Side-chain requirements for a minibinder against a Eubacteriales recombinase family protein

The site on this recombinase family protein from Eubacteriales poses a problem of mixed chemistry. Leucine, methionine and phenylalanine side chains lie among charged ones on a largely helical surface, so a binder must cover nonpolar groups without stranding charges away from water. All structures and outcomes here come from computational prediction, and none is measured in an assay.

Target sequence: MDKKVQKRIAFGYNRGFSNNIEINELQAMTVKLIYELYADGESMGSISARFESCSIPSPYNNPKWGKQAISKILSYERYIGDENYPKIIDEELINRVQRVRLEKAK

Starting binder, 66 residues: VRFDFNFSDNRKDVEEAARRLRRFLKGGHARLFDRLAYIVKKAPDSNSENYQQAVRYLKLFRHLLQ

The two are predicted to dock like this:
Amino acid sequence: MDKKVQKRIAFGYNRGFSNNIEINELQAMTVKLIYELYADGESMGSISARFESCSIPSPYNNPKWGKQAISKILSYERYIGDENYPKIIDEELINRVQRVRLEKAK
Amino acid sequence: VRFDFNFSDNRKDVEEAARRLRRFLKGGHARLFDRLAYIVKKAPDSNSENYQQAVRYLKLFRHLLQ
Repeated sequence: MDKKVQKRIAFGYNRGFSNNIEINELQAMTVKLIYELYADGESMGSISARFESCSIPSPYNNPKWGKQAISKILSYERYIGDENYPKIIDEELINRVQRVRLEKAK
Repeated sequence: VRFDFNFSDNRKDVEEAARRLRRFLKGGHARLFDRLAYIVKKAPDSNSENYQQAVRYLKLFRHLLQ
């Protein structure tokens, strides 16, 4: 935990030198891949296993991803972007993911 | 897929493996892959953190094809 109690930067982003929010290129690719794989029908467990086997860095520098970390990324609203946060995930991809989530909830 | 892609410490081998892997990717995966290949090509050396992380993502794309 950052002892300064500053707002945590969500996975996929960096806080820039001027306190602005910037895209972390490699983390954003991870986010995009998670969304695309899930939209294509992969399970959260399968996605986490793939990322672990390739040593892809997790949000907490933990080599284990876990399904919970994948689920948290799939539910994070800020990836669509806003005034302060650059867009990482397009609306079309988010809508595809939401459709898959509804189908799997059956 | 039938191809085994060796991602060694040798940058030239990594670039060649990436070129061969690229032909199997489409759409959004291809766009992300091209960005990673650019990072590998422009990294100052194979010991840089950006290069090593980009190689891990290239290996992930290989994994997705298997």

The binder meets the site with its second and third helices. Every mutation is in the binder, and each step is made from, and compared with, the running best.

Step 1. His29→Phe comes out ahead in the prediction and is carried forward. On the binder's second helix, histidine touches the target's Glu36 and hydrogen-bonds to it. Phenylalanine gives up that bond but lies against the target's Leu33, Glu36, Leu37 and Asp40. Covering the leucines is probably worth more than the polar contact.

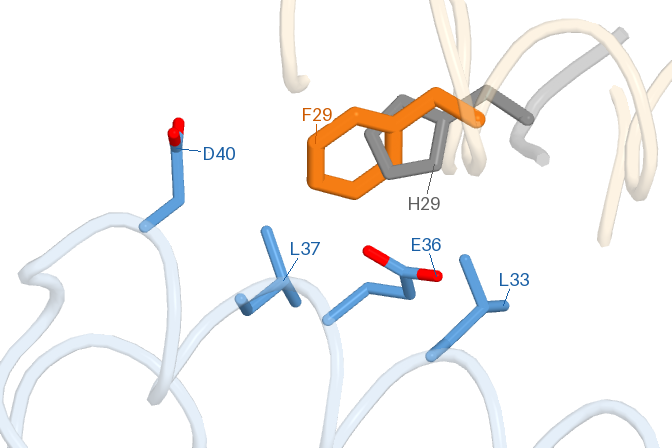
His29→Phe beside the target's Leu33, Glu36, Leu37 and Asp40, with the old side chain in gray, the new in orange and target residues in blue. Only one of the repeated predictions is pictured each time, with dashes for its possible hydrogen bonds; the text follows the consensus of the predictions, so the two can differ.

Step 2. With Phe29→Trp, the modelled interaction gets weaker, so phenylalanine stays. Tryptophan still meets the target's Leu33, Glu36 and Leu37 but loses Asp40. The larger ring system may sit less comfortably here.

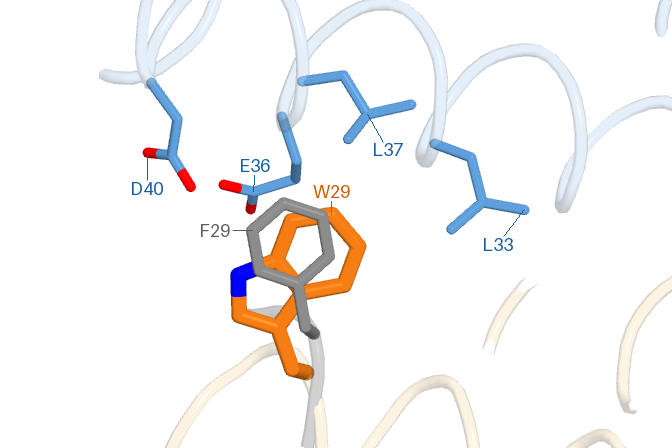
Phe29→Trp with the target's Leu33, Glu36, Leu37 and Asp40.

Step 3. Arg11→Lys leaves the prediction essentially unchanged and is not kept. Neither side chain, on the first helix, makes lasting contact with the target. Elsewhere, binder Phe29 slips from target Leu33 and binder Arg56 from target Ser55, without evident cost.

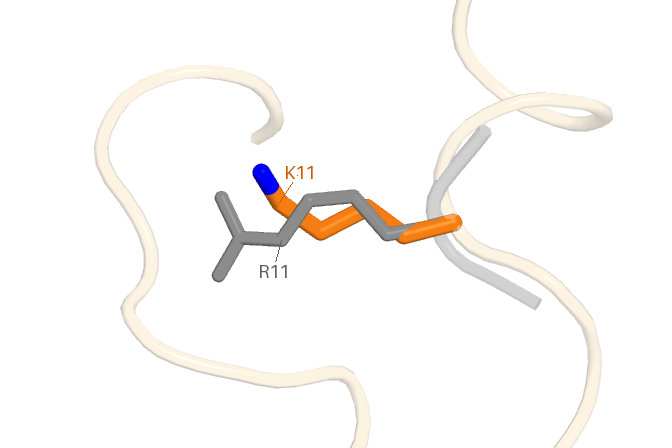
Arg11→Lys, with no target residue near enough to draw.

Step 4. Phe61→Asp/Leu64→Ile falls far behind in the prediction and is discarded. In the running best, these third-helix residues cover the target's Leu33 and its Leu37 and Arg50, respectively. The variant cannot be placed reliably on the target. Burying a carboxylate against leucine is a plausible cause, although this step does not separate the mutations.

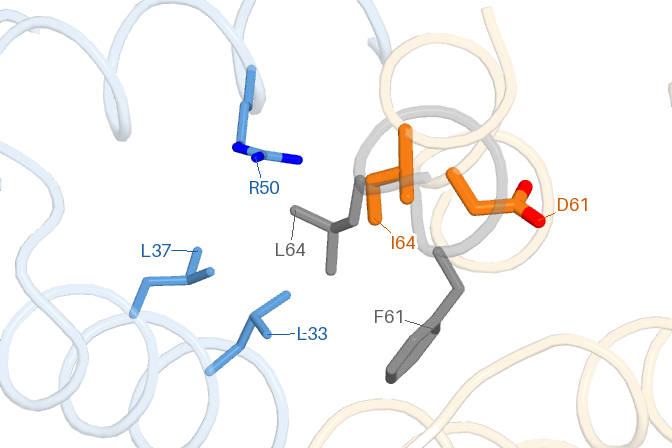
Phe61→Asp/Leu64→Ile with the target's Leu33, Leu37 and Arg50.

Step 5. Leu60→Met weakens the modelled interaction, and leucine is retained. From the third helix, leucine rests on the target's Arg50, Phe51, Cys54 and Ile56. Methionine trades Ile56 for the target's Leu33 and Leu37, while binder His63 and Leu64 lose hold of target Arg50. The longer, unbranched chain seems to unsettle its neighbours.

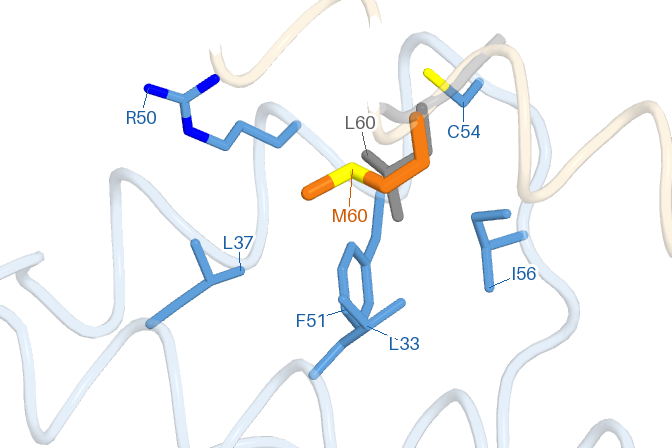
Leu60→Met among the target's Leu33, Leu37, Arg50, Phe51, Cys54 and Ile56.

Step 6. For Tyr57→Ser/Leu64→Gln, the modelled interaction is much weaker, and the pair is dropped. The third-helix tyrosine lies against the target's Leu26, Met29 and Ile56 and hydrogen-bonds to its Thr30 and Leu26 backbone, while binder Leu64 covers target Leu37 and Arg50. No trustworthy binding arrangement remains. Both mutations remove nonpolar surface, so either could be responsible.

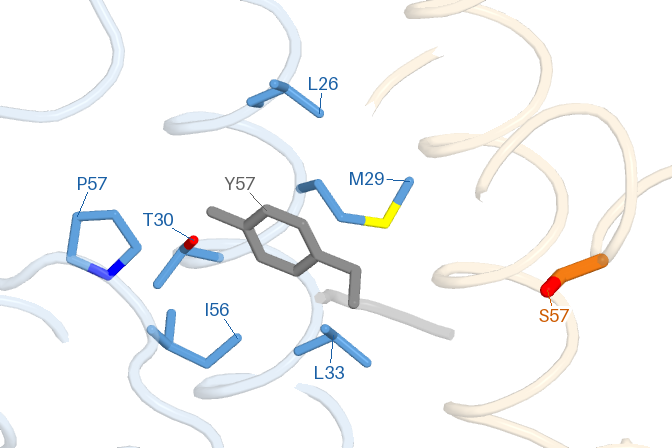
Tyr57→Ser, overlaid on the earlier design's pose, with the target's Leu26, Met29, Thr30 and Ile56.

Step 7. Phe61→Met comes out behind in the prediction and is set aside. Phenylalanine sits firmly on the target's Leu33, which methionine only grazes. Binder Leu60 shifts from target Ile56 to Leu33, binder Tyr57 leaves target Leu26, and binder His63 loses a hydrogen bond to target Arg50. The rigid ring may help to hold this helix in place.

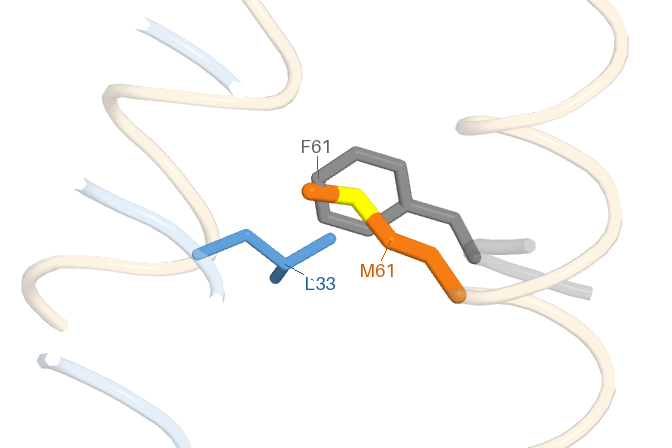
Phe61→Met beside the target's Leu33.

Step 8. The modelled interaction weakens with Phe29→Asn, which is not adopted. Asparagine merely brushes the target's Leu33 and Glu36 and no longer reaches its Leu37 or Asp40. Taken with histidine and tryptophan, this suggests that the position needs both nonpolar character and a particular size.

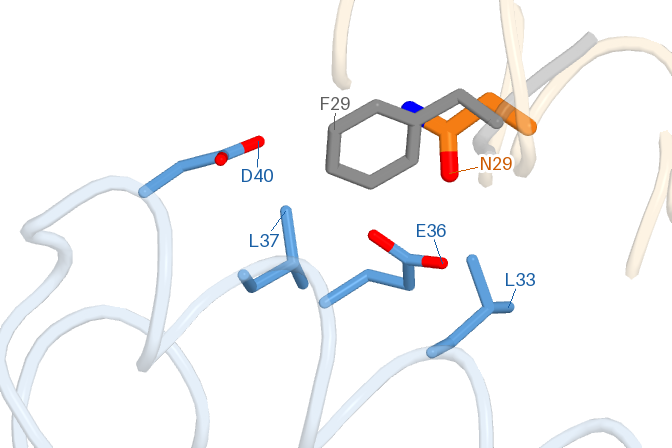
Phe29→Asn with the target's Leu33, Glu36, Leu37 and Asp40.

Step 9. Leu64→Ile strengthens the modelled interaction and joins the running best. Both isomers touch the target's Leu37 and Arg50, but binder Tyr57 now also reaches target Leu33. The different branching may subtly reseat the helix. The result also points to Phe61→Asp as the likely source of the loss in step 4.

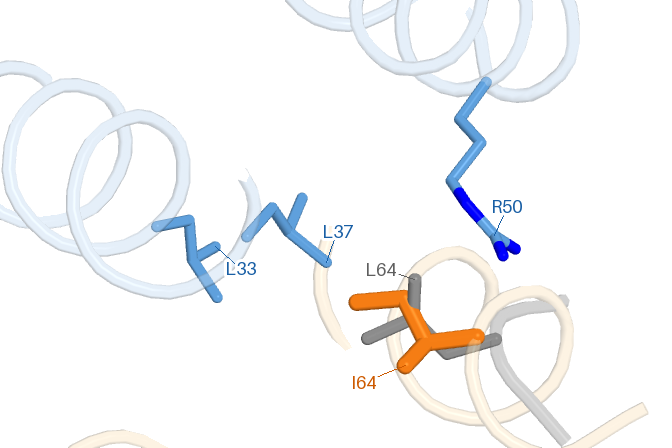
Leu64→Ile with the target's Leu33, Leu37 and Arg50.

Step 10. Asn50→Glu makes no appreciable difference to the prediction and is left out. Either side chain, on the third helix, only skims the target's Leu26, so the added charge probably stays in water. Binder Phe61 gains contact with target Met29, while binder Tyr57 loses target Leu33.

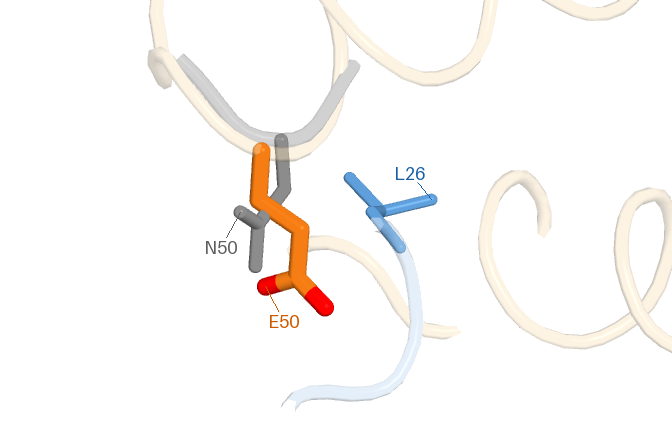
Asn50→Glu near the target's Leu26.

Step 11. Lys59→Glu/Phe61→Met ends up behind in the prediction, and the running best stands. Binder position 59 hardly reaches the target's Cys54 with either charge. Methionine again loosens contact with target Leu33, although binder Leu36 picks up target Met29. Given step 7, losing the ring could account for the result.

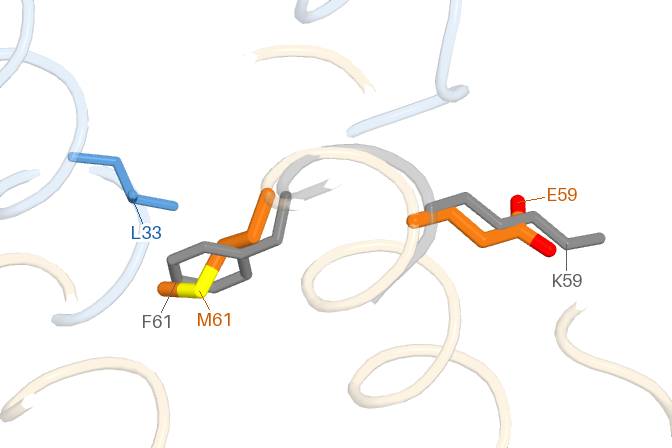
Lys59→Glu/Phe61→Met, with the target's Leu33.

Step 12. With Leu32→Trp/Tyr57→Ala/His63→Glu, the modelled interaction gets far weaker, and none of the mutations is kept. Beforehand, second-helix Leu32 nestles against the target's Met29, Lys32 and Leu33, binder Tyr57 covers the patch around target Leu26, and binder His63 hydrogen-bonds to target Arg50. The variant has no dependable docked position. Crowding by tryptophan and a gap left by alanine are both possible, but no mutation is isolated.

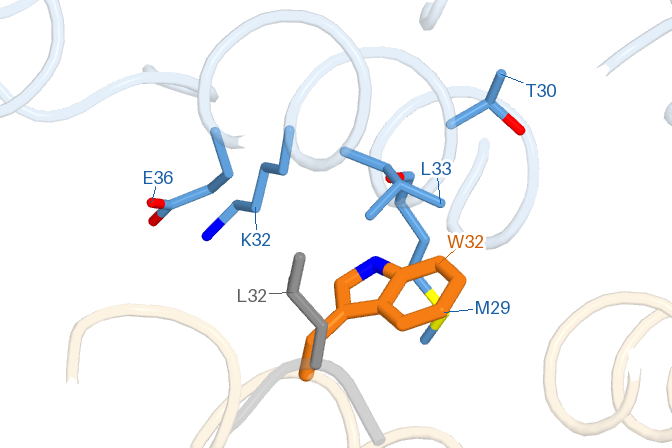
Leu32→Trp with the target's Met29, Thr30, Lys32, Leu33 and Glu36.

Step 13. Gly28→Ala/Tyr57→Ile/His63→Asp comes out ahead in the prediction and becomes the running best. Alanine, on the second helix, rests on the target's Glu36, which glycine scarcely reaches. Isoleucine keeps the target's Leu26 and Met29 but gives up tyrosine's hydrogen bonds and wider coverage. Aspartate, on the third helix, forms a salt bridge with target Arg50 and preserves a backbone hydrogen bond to it. Binder Ile39, Gln53 and Ala54 also gain contact with target Glu25, Pro57 and Leu26, respectively. Credit cannot be divided among the mutations, but the tyrosine's hydrogen bonds are evidently dispensable in this combination.

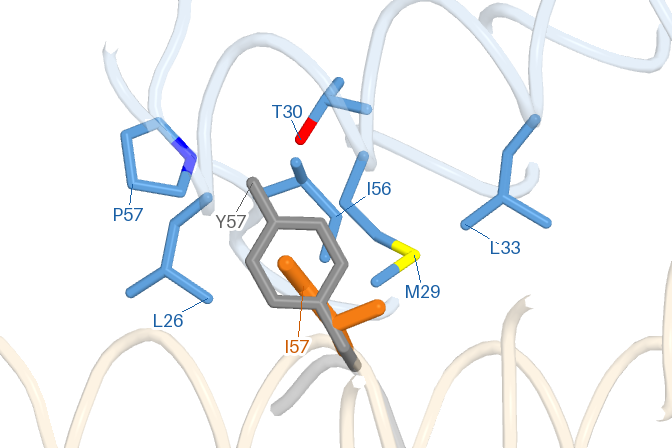
Tyr57→Ile with the target's Leu26, Met29, Thr30, Leu33, Ile56 and Pro57.

Step 14. The prediction holds about level with Ala17→Glu, so alanine remains. This first-helix position has no persistent target contact before or after, which probably explains its indifference to charge.

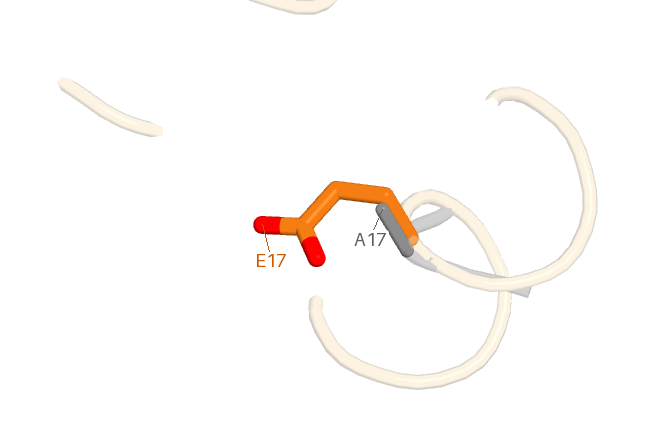
Ala17→Glu, with no target residue within drawing range.

Step 15. Asp63→Leu/Ile64→Leu roughly ties in the prediction and is not carried forward. Binder Leu63 replaces the salt bridge with nonpolar contact on target Arg50 and still touches target Cys54, while position 64 keeps target Leu37 and Arg50. Binder Ala54 and Ile57 leave target Leu26, and binder Leu60 leaves target Ile56. Packing against arginine's aliphatic stem may substitute for pairing with its charge, though the two mutations could also offset each other.

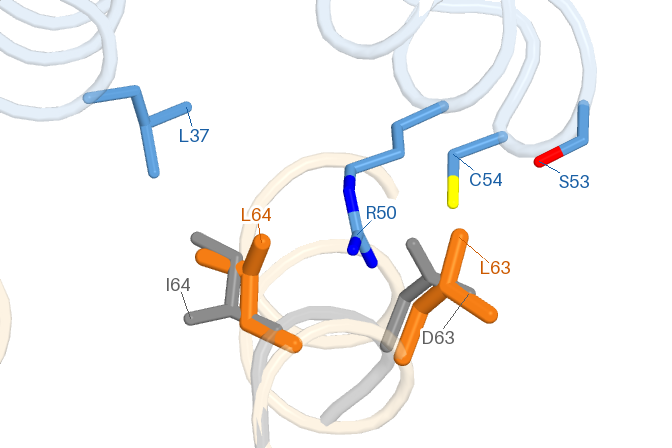
Asp63→Leu/Ile64→Leu with the target's Leu37, Arg50, Ser53 and Cys54.

Step 16. Under Asn50→Glu/Gln53→Asn, the modelled interaction gets stronger, and both mutations are kept. Glutamate touches the target's Leu26 more lightly than asparagine does, binder position 53 stays on target Pro57, and binder Asp63 loses target Cys54. These contacts do not explain the gain. Step 10 hints that Gln53→Asn matters more, but that comparison uses an earlier design.

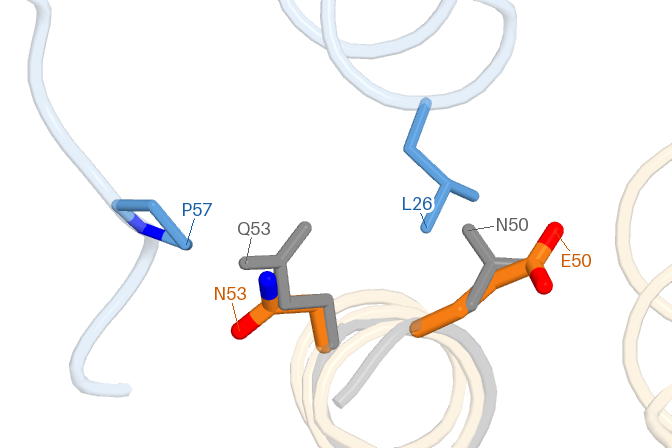
Asn50→Glu/Gln53→Asn with the target's Leu26 and Pro57.

Step 17. Leu60→Ser drops far behind in the prediction and is rejected. Leucine fills the space among the target's Arg50, Phe51, Cys54 and Ile56; with serine, no reliable complex emerges. A small polar side chain presumably leaves this hydrophobic anchor point empty.

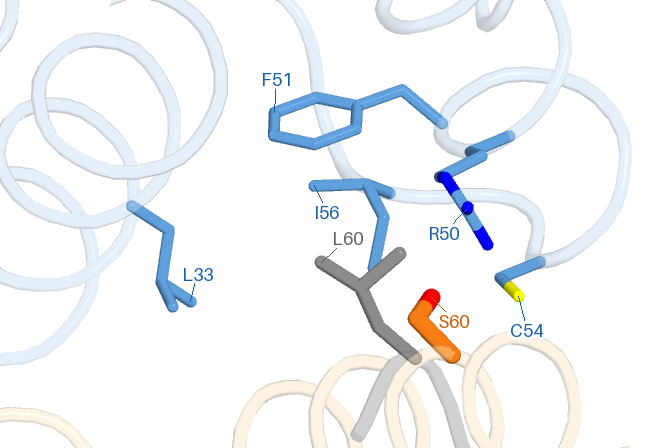
Leu60→Ser, overlaid on the earlier design's pose, with the target's Leu33, Arg50, Phe51, Cys54 and Ile56.

The best design overall is that of step 16, carrying Gly28→Ala/His29→Phe/Asn50→Glu/Gln53→Asn/Tyr57→Ile/His63→Asp/Leu64→Ile. It comes out far ahead of the start in the prediction, and its interface is modelled with confidence.

Final binder: VRFDFNFSDNRKDVEEAARRLRRFLKGAFARLFDRLAYIVKKAPDSNSEEYQNAVRILKLFRDILQ

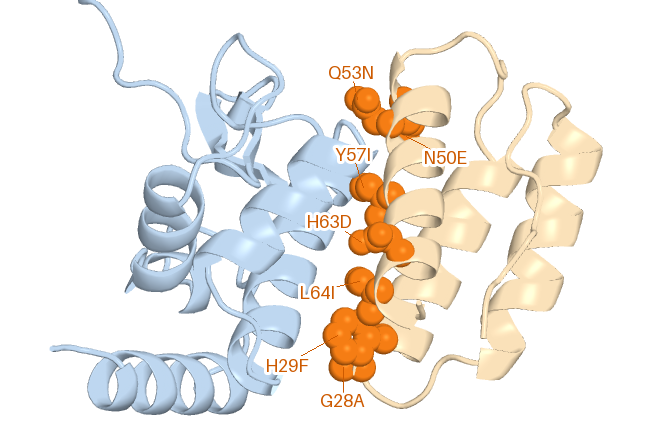
The whole final complex, with the target in pale blue, the binder in pale orange and side chains that differ from the start as orange spheres.

The predictions favor a closely fitted hydrophobic face on the binder's second and third helices. They prefer leucine at binder position 60, against target Phe51, Cys54 and Ile56; phenylalanine at 29, over target Leu33 and Leu37; and phenylalanine at 61, also on target Leu33. Isoleucine at 64 suits target Leu37 and Arg50, although its advantage over leucine may depend on context. Binder Leu32 and Ile57 complete the face around target Met29, but neither is tested alone.

At the rim, the best model pairs binder Arg35 with target Glu25 and binder Asp63 with target Arg50, though the latter salt bridge appears replaceable. Binder Ala28 and Asn53 rest on target Glu36 and Pro57, and the first-helix positions tried matter little. The predictions disfavor small polar or charged side chains within the hydrophobic face, methionine at 60 or 61, and the extra bulk of tryptophan at 29.